Substitutions in a minibinder against an Acidithiobacillus DUF2147 protein

The target is a DUF2147 domain-containing protein from Acidithiobacillus. The site spans strands bearing basic and aromatic side chains, neighboring loops and a hydrophobic N-terminal helix. All structures and binding outcomes here are computed, not measured.

Target sequence: MLKKTLFAIIALGTSGLAFAATPYAGKWEARFSGGDQGHCAIQIRVSGRLTGICHGRKESNTPFQVAGFVRGSTIHFGIAGTGAKFAGYLKGDHGKGTWRNTGDGGTWSVNKDAY

Starting binder sequence: SGLTEEEKAQADNNIDVTYFIGMAAAEIADAAEKAAQGTKAGLDNYKKVLVDAYKKLKAAKKDYKGKISDKVLEDIDNTMKKVKAEYKKVTQ

Computed backbone of the complex, before any changes:
């Protein structure tokens, strides 16, 4: 059954939900392929803010940090400033989309971690 | 593809501005969650975050006018309206 916890006050107002909480909050695992391949461990906050760490095969072995957001059912994330951009849609515990970088690109999928 | 250089640039700009708007909205939602704890510090920070977001959105609108689709420009405008309305509510 539904938990009726802390969704009430993200927007701070009684006049509506200007900046509503996301139902997609939690930990997610993404996998990407195409011109590069790899994976990301992603955390989505109730606010929709997204952070994560990715590993790609073509980069030096340093993991790279990503940031982004979930707004409604859309999800966007990438390397701060410049770099690869991931965009797609979430539905239930799954999602998919495309990514691109300068002269490169591919697809990605994401699944919510079970707890 | 068959896109002109101008159309390719607009597509890139649409993506960049969409990221910018979404990040601003998430930052505001984070600040709102903290302000809901009822502290003066949280509320003062929320007001600051709202002012900063409005300024950044206004600057992006100016910098990208004519370089983004009407749909993305409308998203800036709608977001700015929401930010301004929220600021008025918390400063009443």
């Amino acid at each position: 059954m539904l938990k009726k916890t802390l969704f009430a006050i993200i927007a701070l107002g009684t006049s509506g939900l200007a900046f509503a909480a996301t139902p997609y909050a939690g930990k997610w695992e993404a996998r990407f392929s195409g011109g590069d391949q790899g994976h990301c461990a992603i955390q989505i906050r109730v606010s929709g803010r997204l952070t994560g760490i990715c590993h790609g095969r073509k980069e030096s072995n340093t993991p790279f940090q990503v940031a982004g957001f979930v707004r409604g059912s859309t999800i966007h994330f990438g390397i701060a400033g410049t770099g690869a951009k991931f965009a797609g849609y979430l539905k239930g515990d799954h999602g998919k989309g495309t990514w691109r970088n300068t002269g490169d690109g591919g697809t990605w999928s994401v699944n919510k971690d079970a707890y | 593809s068959g896109l002109t250089e101008e159309e390719k640039a607009q597509a890139d700009n649409n993506i960049d501005v969409t990221y910018f708007i979404g990040m601003a909205a998430a930052e505001i939602a984070d600040a709102a969650e903290k302000a809901a704890q009822g502290t003066k510090a949280g509320l003062d920070n929320y007001k600051k975050v709202l002012v900063d977001a409005y300024k950044k959105l206004k600057a992006a609108k100016k910098d990208y006018k004519g370089k983004i689709s009407d749909k993305v420009l409308e998203d800036i405008d709608n977001t700015m309206k929401k930010v301004k309305a929220e600021y008025k509510k918390v400063t009443q």

The starting design, the current lead at the outset, binds mainly through helix 1. Its Asp12, Asp16 and Asp30 face basic target residues, while its Tyr19 and Met23 lie against the strands.

The first variant changes tyrosine 19 to threonine and alanine 25 to leucine in helix 1, and is predicted to loosen binding. Tyr19 packs against target Phe69, His76 and Phe77 and hydrogen-bonds to the Phe77 backbone, while Ala25 meets target Phe19. The variant cannot be placed reliably, so loss of the ring is only one possible cause.

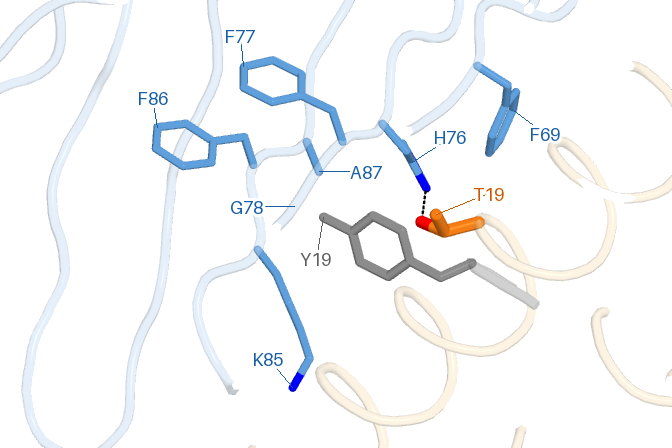
Tyrosine 19 (gray) to threonine (orange), with target residues including Phe69, His76 and Phe77 in blue. The close-ups each come from a single predicted structure, whose polar contacts are dashed; the text counts only contacts that most of the models share.

The model suggests that changing isoleucine 21 to methionine and aspartate 30 to phenylalanine leaves affinity far lower. Ile21 only grazes target Arg71, but Asp30 forms salt bridges with target Arg45 and Arg49 and a hydrogen bond with Ser47. Phenylalanine can make neither kind of bond, a plausible cost, although no dependable pose emerges.

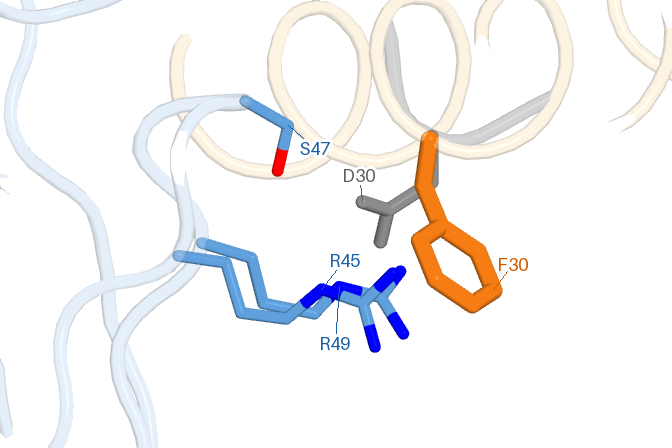
Aspartate 30 to phenylalanine, overlaid on the earlier pose beside target Arg45, Ser47 and Arg49.

For alanine 29 to glycine in helix 1 with threonine 79 to tyrosine in helix 3, the computed effect is strongly favorable, and this variant becomes the current lead. Position 29 eases off target Ser47, and Tyr79 brushes target Phe19 and Arg71 where threonine had no stable contact. The binder shifts, bringing Ile21 and Ala25 against target Arg71 but separating Asp16 from target Lys85. The gain may reflect this repositioning and cannot be assigned to either substitution here.

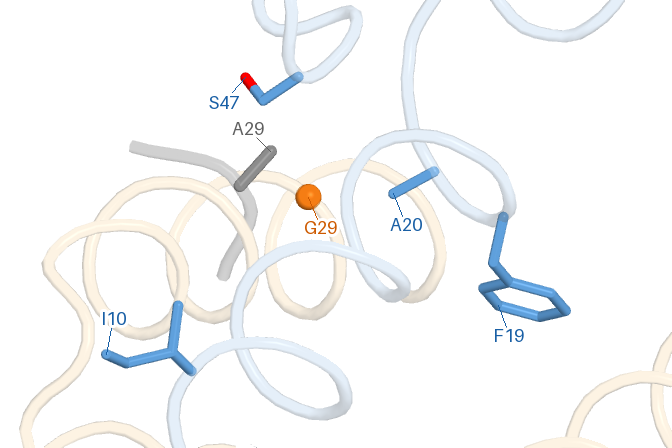
Alanine 29 to glycine, near target Phe19, Ala20 and Ser47.

Changing isoleucine 15 to tryptophan and glutamate 27 to serine is expected to make the binder stick more tightly, and both are carried forward. Ile15 has no consistent partner, whereas the larger indole lies against target His76, Phe77, Gly78 and Lys85 and hydrogen-bonds to the Phe86 backbone. Ser27 turns a marginal contact with target Arg49 into a hydrogen bond, and binder Asp16 regains its salt bridge. Either substitution could contribute.

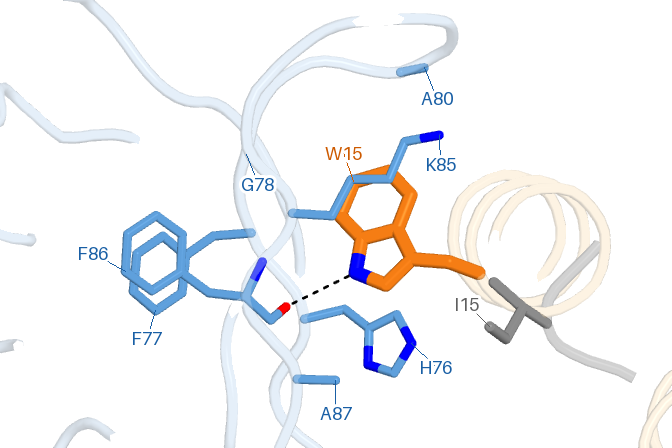
Isoleucine 15 to tryptophan, among target His76, Phe77, Gly78, Lys85 and Phe86.

If tested, glycine 22 to glutamine in helix 1 with glycine 38 to leucine in the following loop is expected to come out far behind the current lead. Both glycines only skim the target. Gln22 presses on target Phe19, Phe69 and His76, and Leu38 on target Leu6. The binder moves and loses packing against target Arg71 and Arg49, suggesting that the added bulk is poorly accommodated.

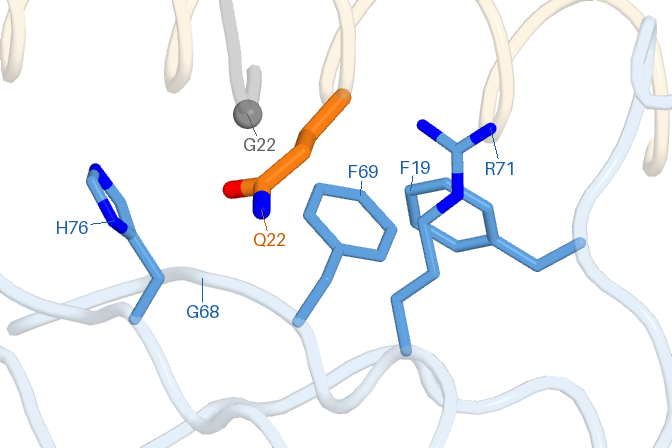
Glycine 22 to glutamine, beside target Phe19, Phe69 and His76.

Introduced into the current lead, alanine 11 to aspartate loosens predicted binding. Ala11, early in helix 1, makes no lasting contact, and aspartate only just reaches target Arg100. The charges are complementary, so the contacts do not explain the loss.

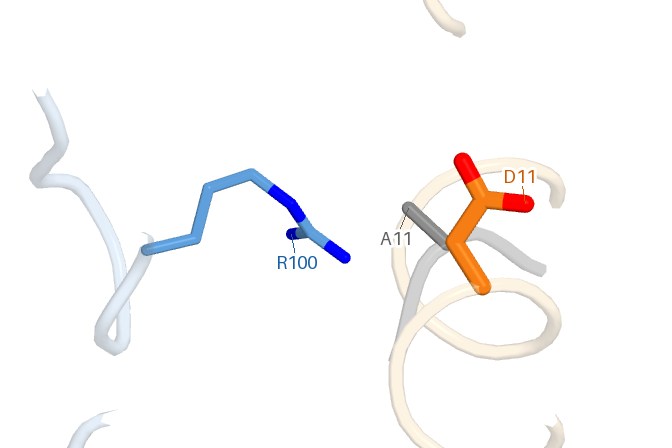
Alanine 11 to aspartate, near target Arg100.

The model suggests that aspartate 16 to glutamine with glycine 22 to leucine leaves affinity far lower than before. No reliable pose results. Glutamine lacks the charge that pairs Asp16 with target Lys85, and leucine adds bulk near target Phe69 and Arg71. Crowding at binder position 22 would also fit the Gln22 variant, although neither isolates it.

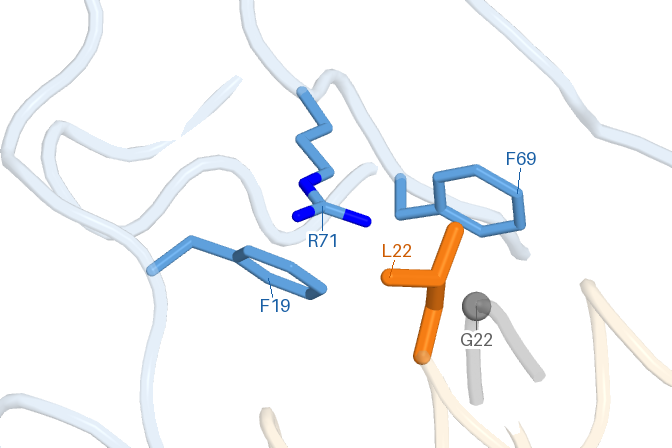
Glycine 22 to leucine, with target Phe19, Phe69 and Arg71.

For aspartate 12 to glutamate with glycine 29 to glutamate, the computed effect is neutral, and neither is kept. Glu12 rests against target Lys85 and Arg100 without the salt bridges of Asp12. As the pose shifts, Glu29 packs against target Ala18, Phe19 and Ser47, where glycine made little contact. Position 29 apparently need not be small.

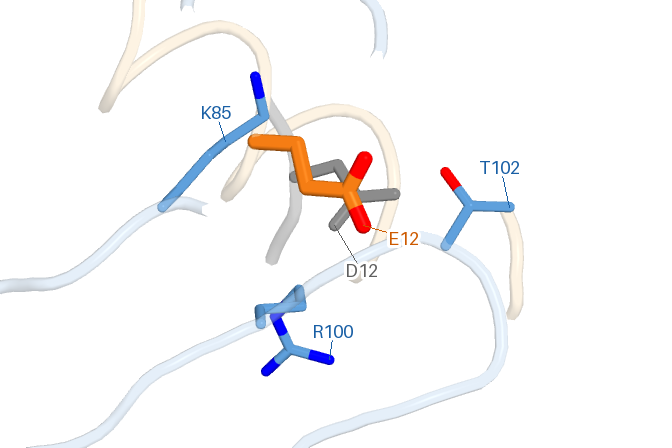
Aspartate 12 to glutamate, near target Lys85, Arg100 and Thr102.

Changing aspartate 12 to alanine and threonine 18 to glutamate is predicted to make the binder stick much less tightly. Ala12 gives up the salt bridges to target Lys85 and Arg100. Position 18 trades packing on target His76 for a salt bridge with target Arg71, which loses its pairing with binder Asp75. The new bridge thus seems merely to replace an existing one.

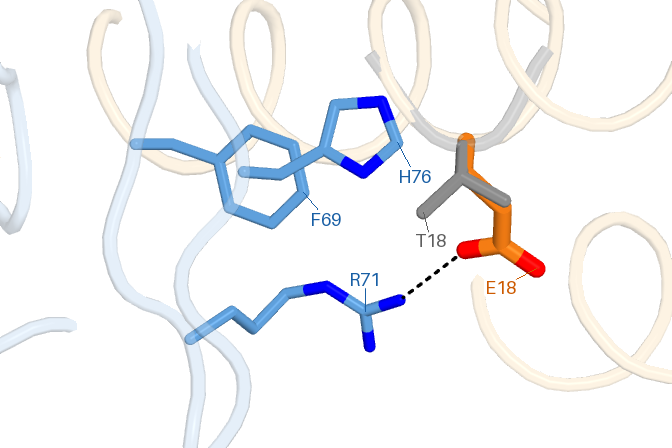
Threonine 18 to glutamate, with target Phe69, Arg71 and His76.

Returning tyrosine 79 to threonine is expected to come out ahead of the current lead, and the substitution is retained. Tyrosine lightly contacts target Phe19 and Arg71, and threonine only the latter. The binder shifts, losing the packing of Ile21 and Ala25 on target Arg71, while Trp15 gains a backbone hydrogen bond to target His76 and Asp16 meets target Ala80. The benefit appears indirect, and it suggests that the earlier gain owed more to Gly29 than to Tyr79.

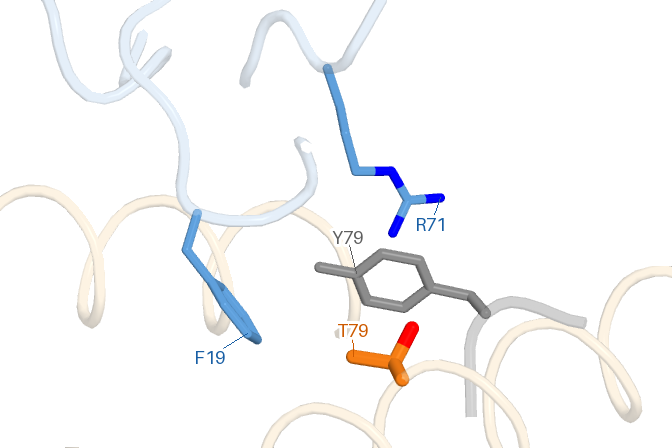
Tyrosine 79 to threonine, near target Phe19 and Arg71.

Together, phenylalanine 20 to leucine and methionine 23 to serine greatly loosen predicted binding. Leu20 loses a faint contact with target Ala80, and Ser23 touches target Phe69 where methionine covered Gly68. Binder Trp15 also loses its hydrogen bonding to target His76. The larger hydrophobic side chains may help seat the middle of helix 1.

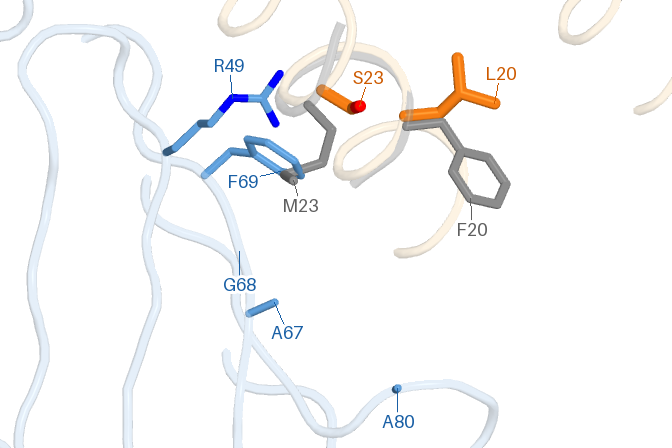
Methionine 23 to serine and phenylalanine 20 to leucine, with target Gly68, Phe69 and Ala80.

The model suggests that aspartate 12 to glutamate with alanine 36 to phenylalanine leaves affinity about where it was, so the current lead stands. Position 12 switches its salt bridge from target Arg100 to Lys85, consistent with either acid suiting this basic patch. At the far end of helix 1, position 36 exchanges target Leu6 for the similarly hydrophobic Ile10.

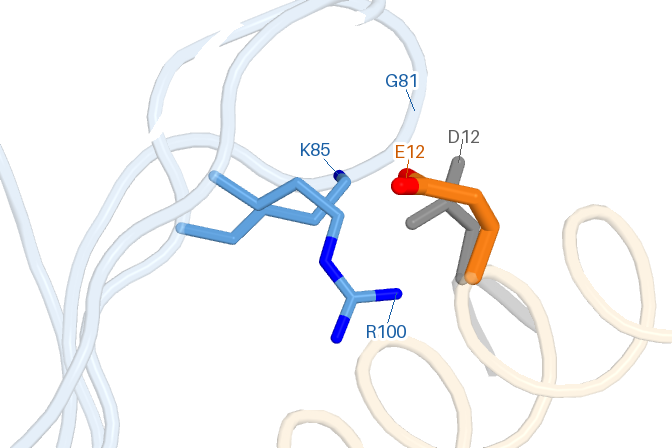
Aspartate 12 to glutamate, beside target Gly81, Lys85 and Arg100.

For alanine 26 to phenylalanine with serine 27 to glutamine, the computed effect is unfavorable. Ala26 sits against target Arg49, and the ring extends this contact to target Phe19, Ser47, Gly48 and Phe69. However, Gln27 loses the hydrogen bond to Arg49, and binder Asp30 parts from target Arg45. The added packing apparently fails to offset these polar losses.

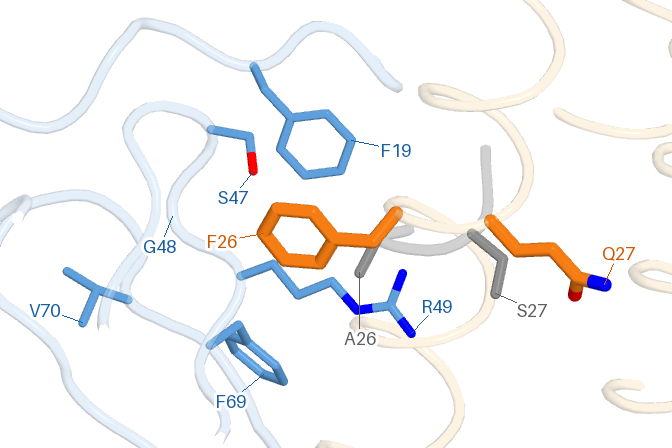
Alanine 26 to phenylalanine and serine 27 to glutamine, with target Phe19, Ser47, Arg49 and Phe69.

On its own, glycine 38 to isoleucine is predicted to make the binder stick far less tightly. Glycine only brushes target Leu2, whereas isoleucine packs against target Leu6 and Ile9. Elsewhere, binder Glu33 loses a salt bridge to target Arg45. The loop may need glycine's small size or backbone freedom, which would also fit the Leu38 variant.

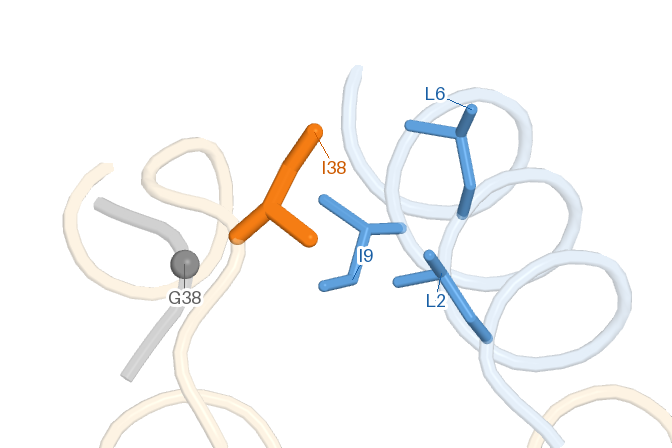
Glycine 38 to isoleucine, beside target Leu2, Leu6 and Ile9.

If tested, leucine 43 to phenylalanine in helix 2 is expected to come out about level with the current lead, and it is not kept. A glancing contact with target Thr5 becomes one with Leu2, suggesting a peripheral position.

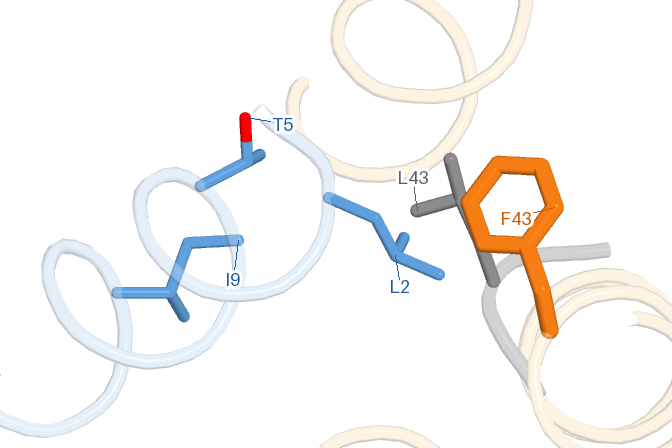
Leucine 43 to phenylalanine, near target Leu2, Thr5 and Ile9.

Introduced into helix 3, lysine 82 to tyrosine and glutamate 86 to tyrosine roughly preserve predicted binding, leaving the current lead in place. Position 86, previously just touching the target helix, now packs against target Leu17, but binder positions 82, 25 and 28 lose their packing on target Phe19. These changes may cancel.

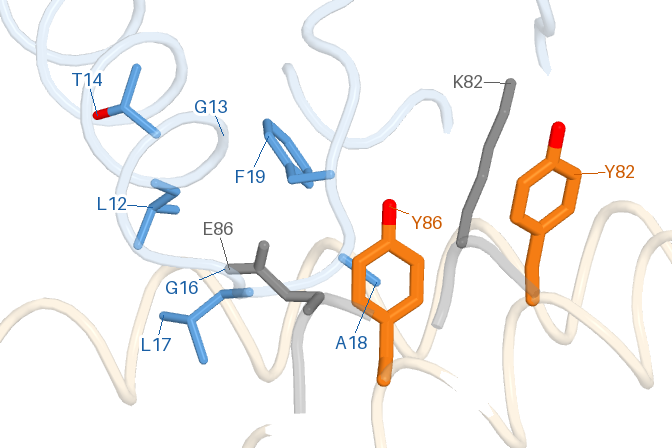
Glutamate 86 to tyrosine and lysine 82 to tyrosine, with target Leu12, Gly13, Leu17 and Phe19.

The best design overall differs from the start by isoleucine 15 to tryptophan, glutamate 27 to serine and alanine 29 to glycine. It ranks far above the start in predicted binding, and its interface is modelled with confidence.

Final binder sequence: SGLTEEEKAQADNNWDVTYFIGMAAASIGDAAEKAAQGTKAGLDNYKKVLVDAYKKLKAAKKDYKGKISDKVLEDIDNTMKKVKAEYKKVTQ

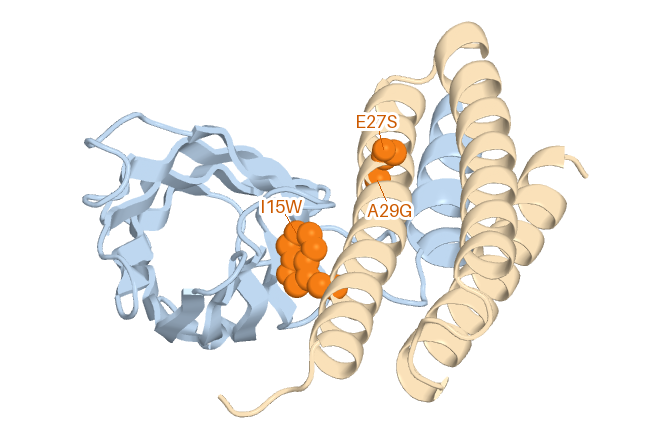
The final complex, with the target in pale blue, the binder in pale orange and the side chains that differ from the start as orange spheres.

The predictions favor a long helix with acidic groups flanking a hydrophobic center. Binder position 12 takes aspartate or glutamate near target Arg100 and Lys85, Asp16 pairs with target Lys85, and Asp30 with target Arg45 and Arg49. Binder Glu33 and Asp75 add bridges to target Arg45 and Arg71, respectively. In the center, the favored designs carry large side chains at Trp15, Tyr19, Phe20 and Met23, followed by a small Ala26 and a short, hydrogen-bonding Ser27. Glycine suits position 29, although glutamate appears tolerated.

The predictions disfavor a bulky residue at binder position 38, aspartate at 11 and tyrosine in place of threonine at 79. Less certainly, because the evidence comes from paired substitutions, they argue against enlarging Gly22 or Ala26, shrinking Tyr19, Phe20 or Met23, and removing the charge at positions 12, 16 or 30. Extra hydrophobic contact is not favored when it comes at the expense of these salt bridges and hydrogen bonds.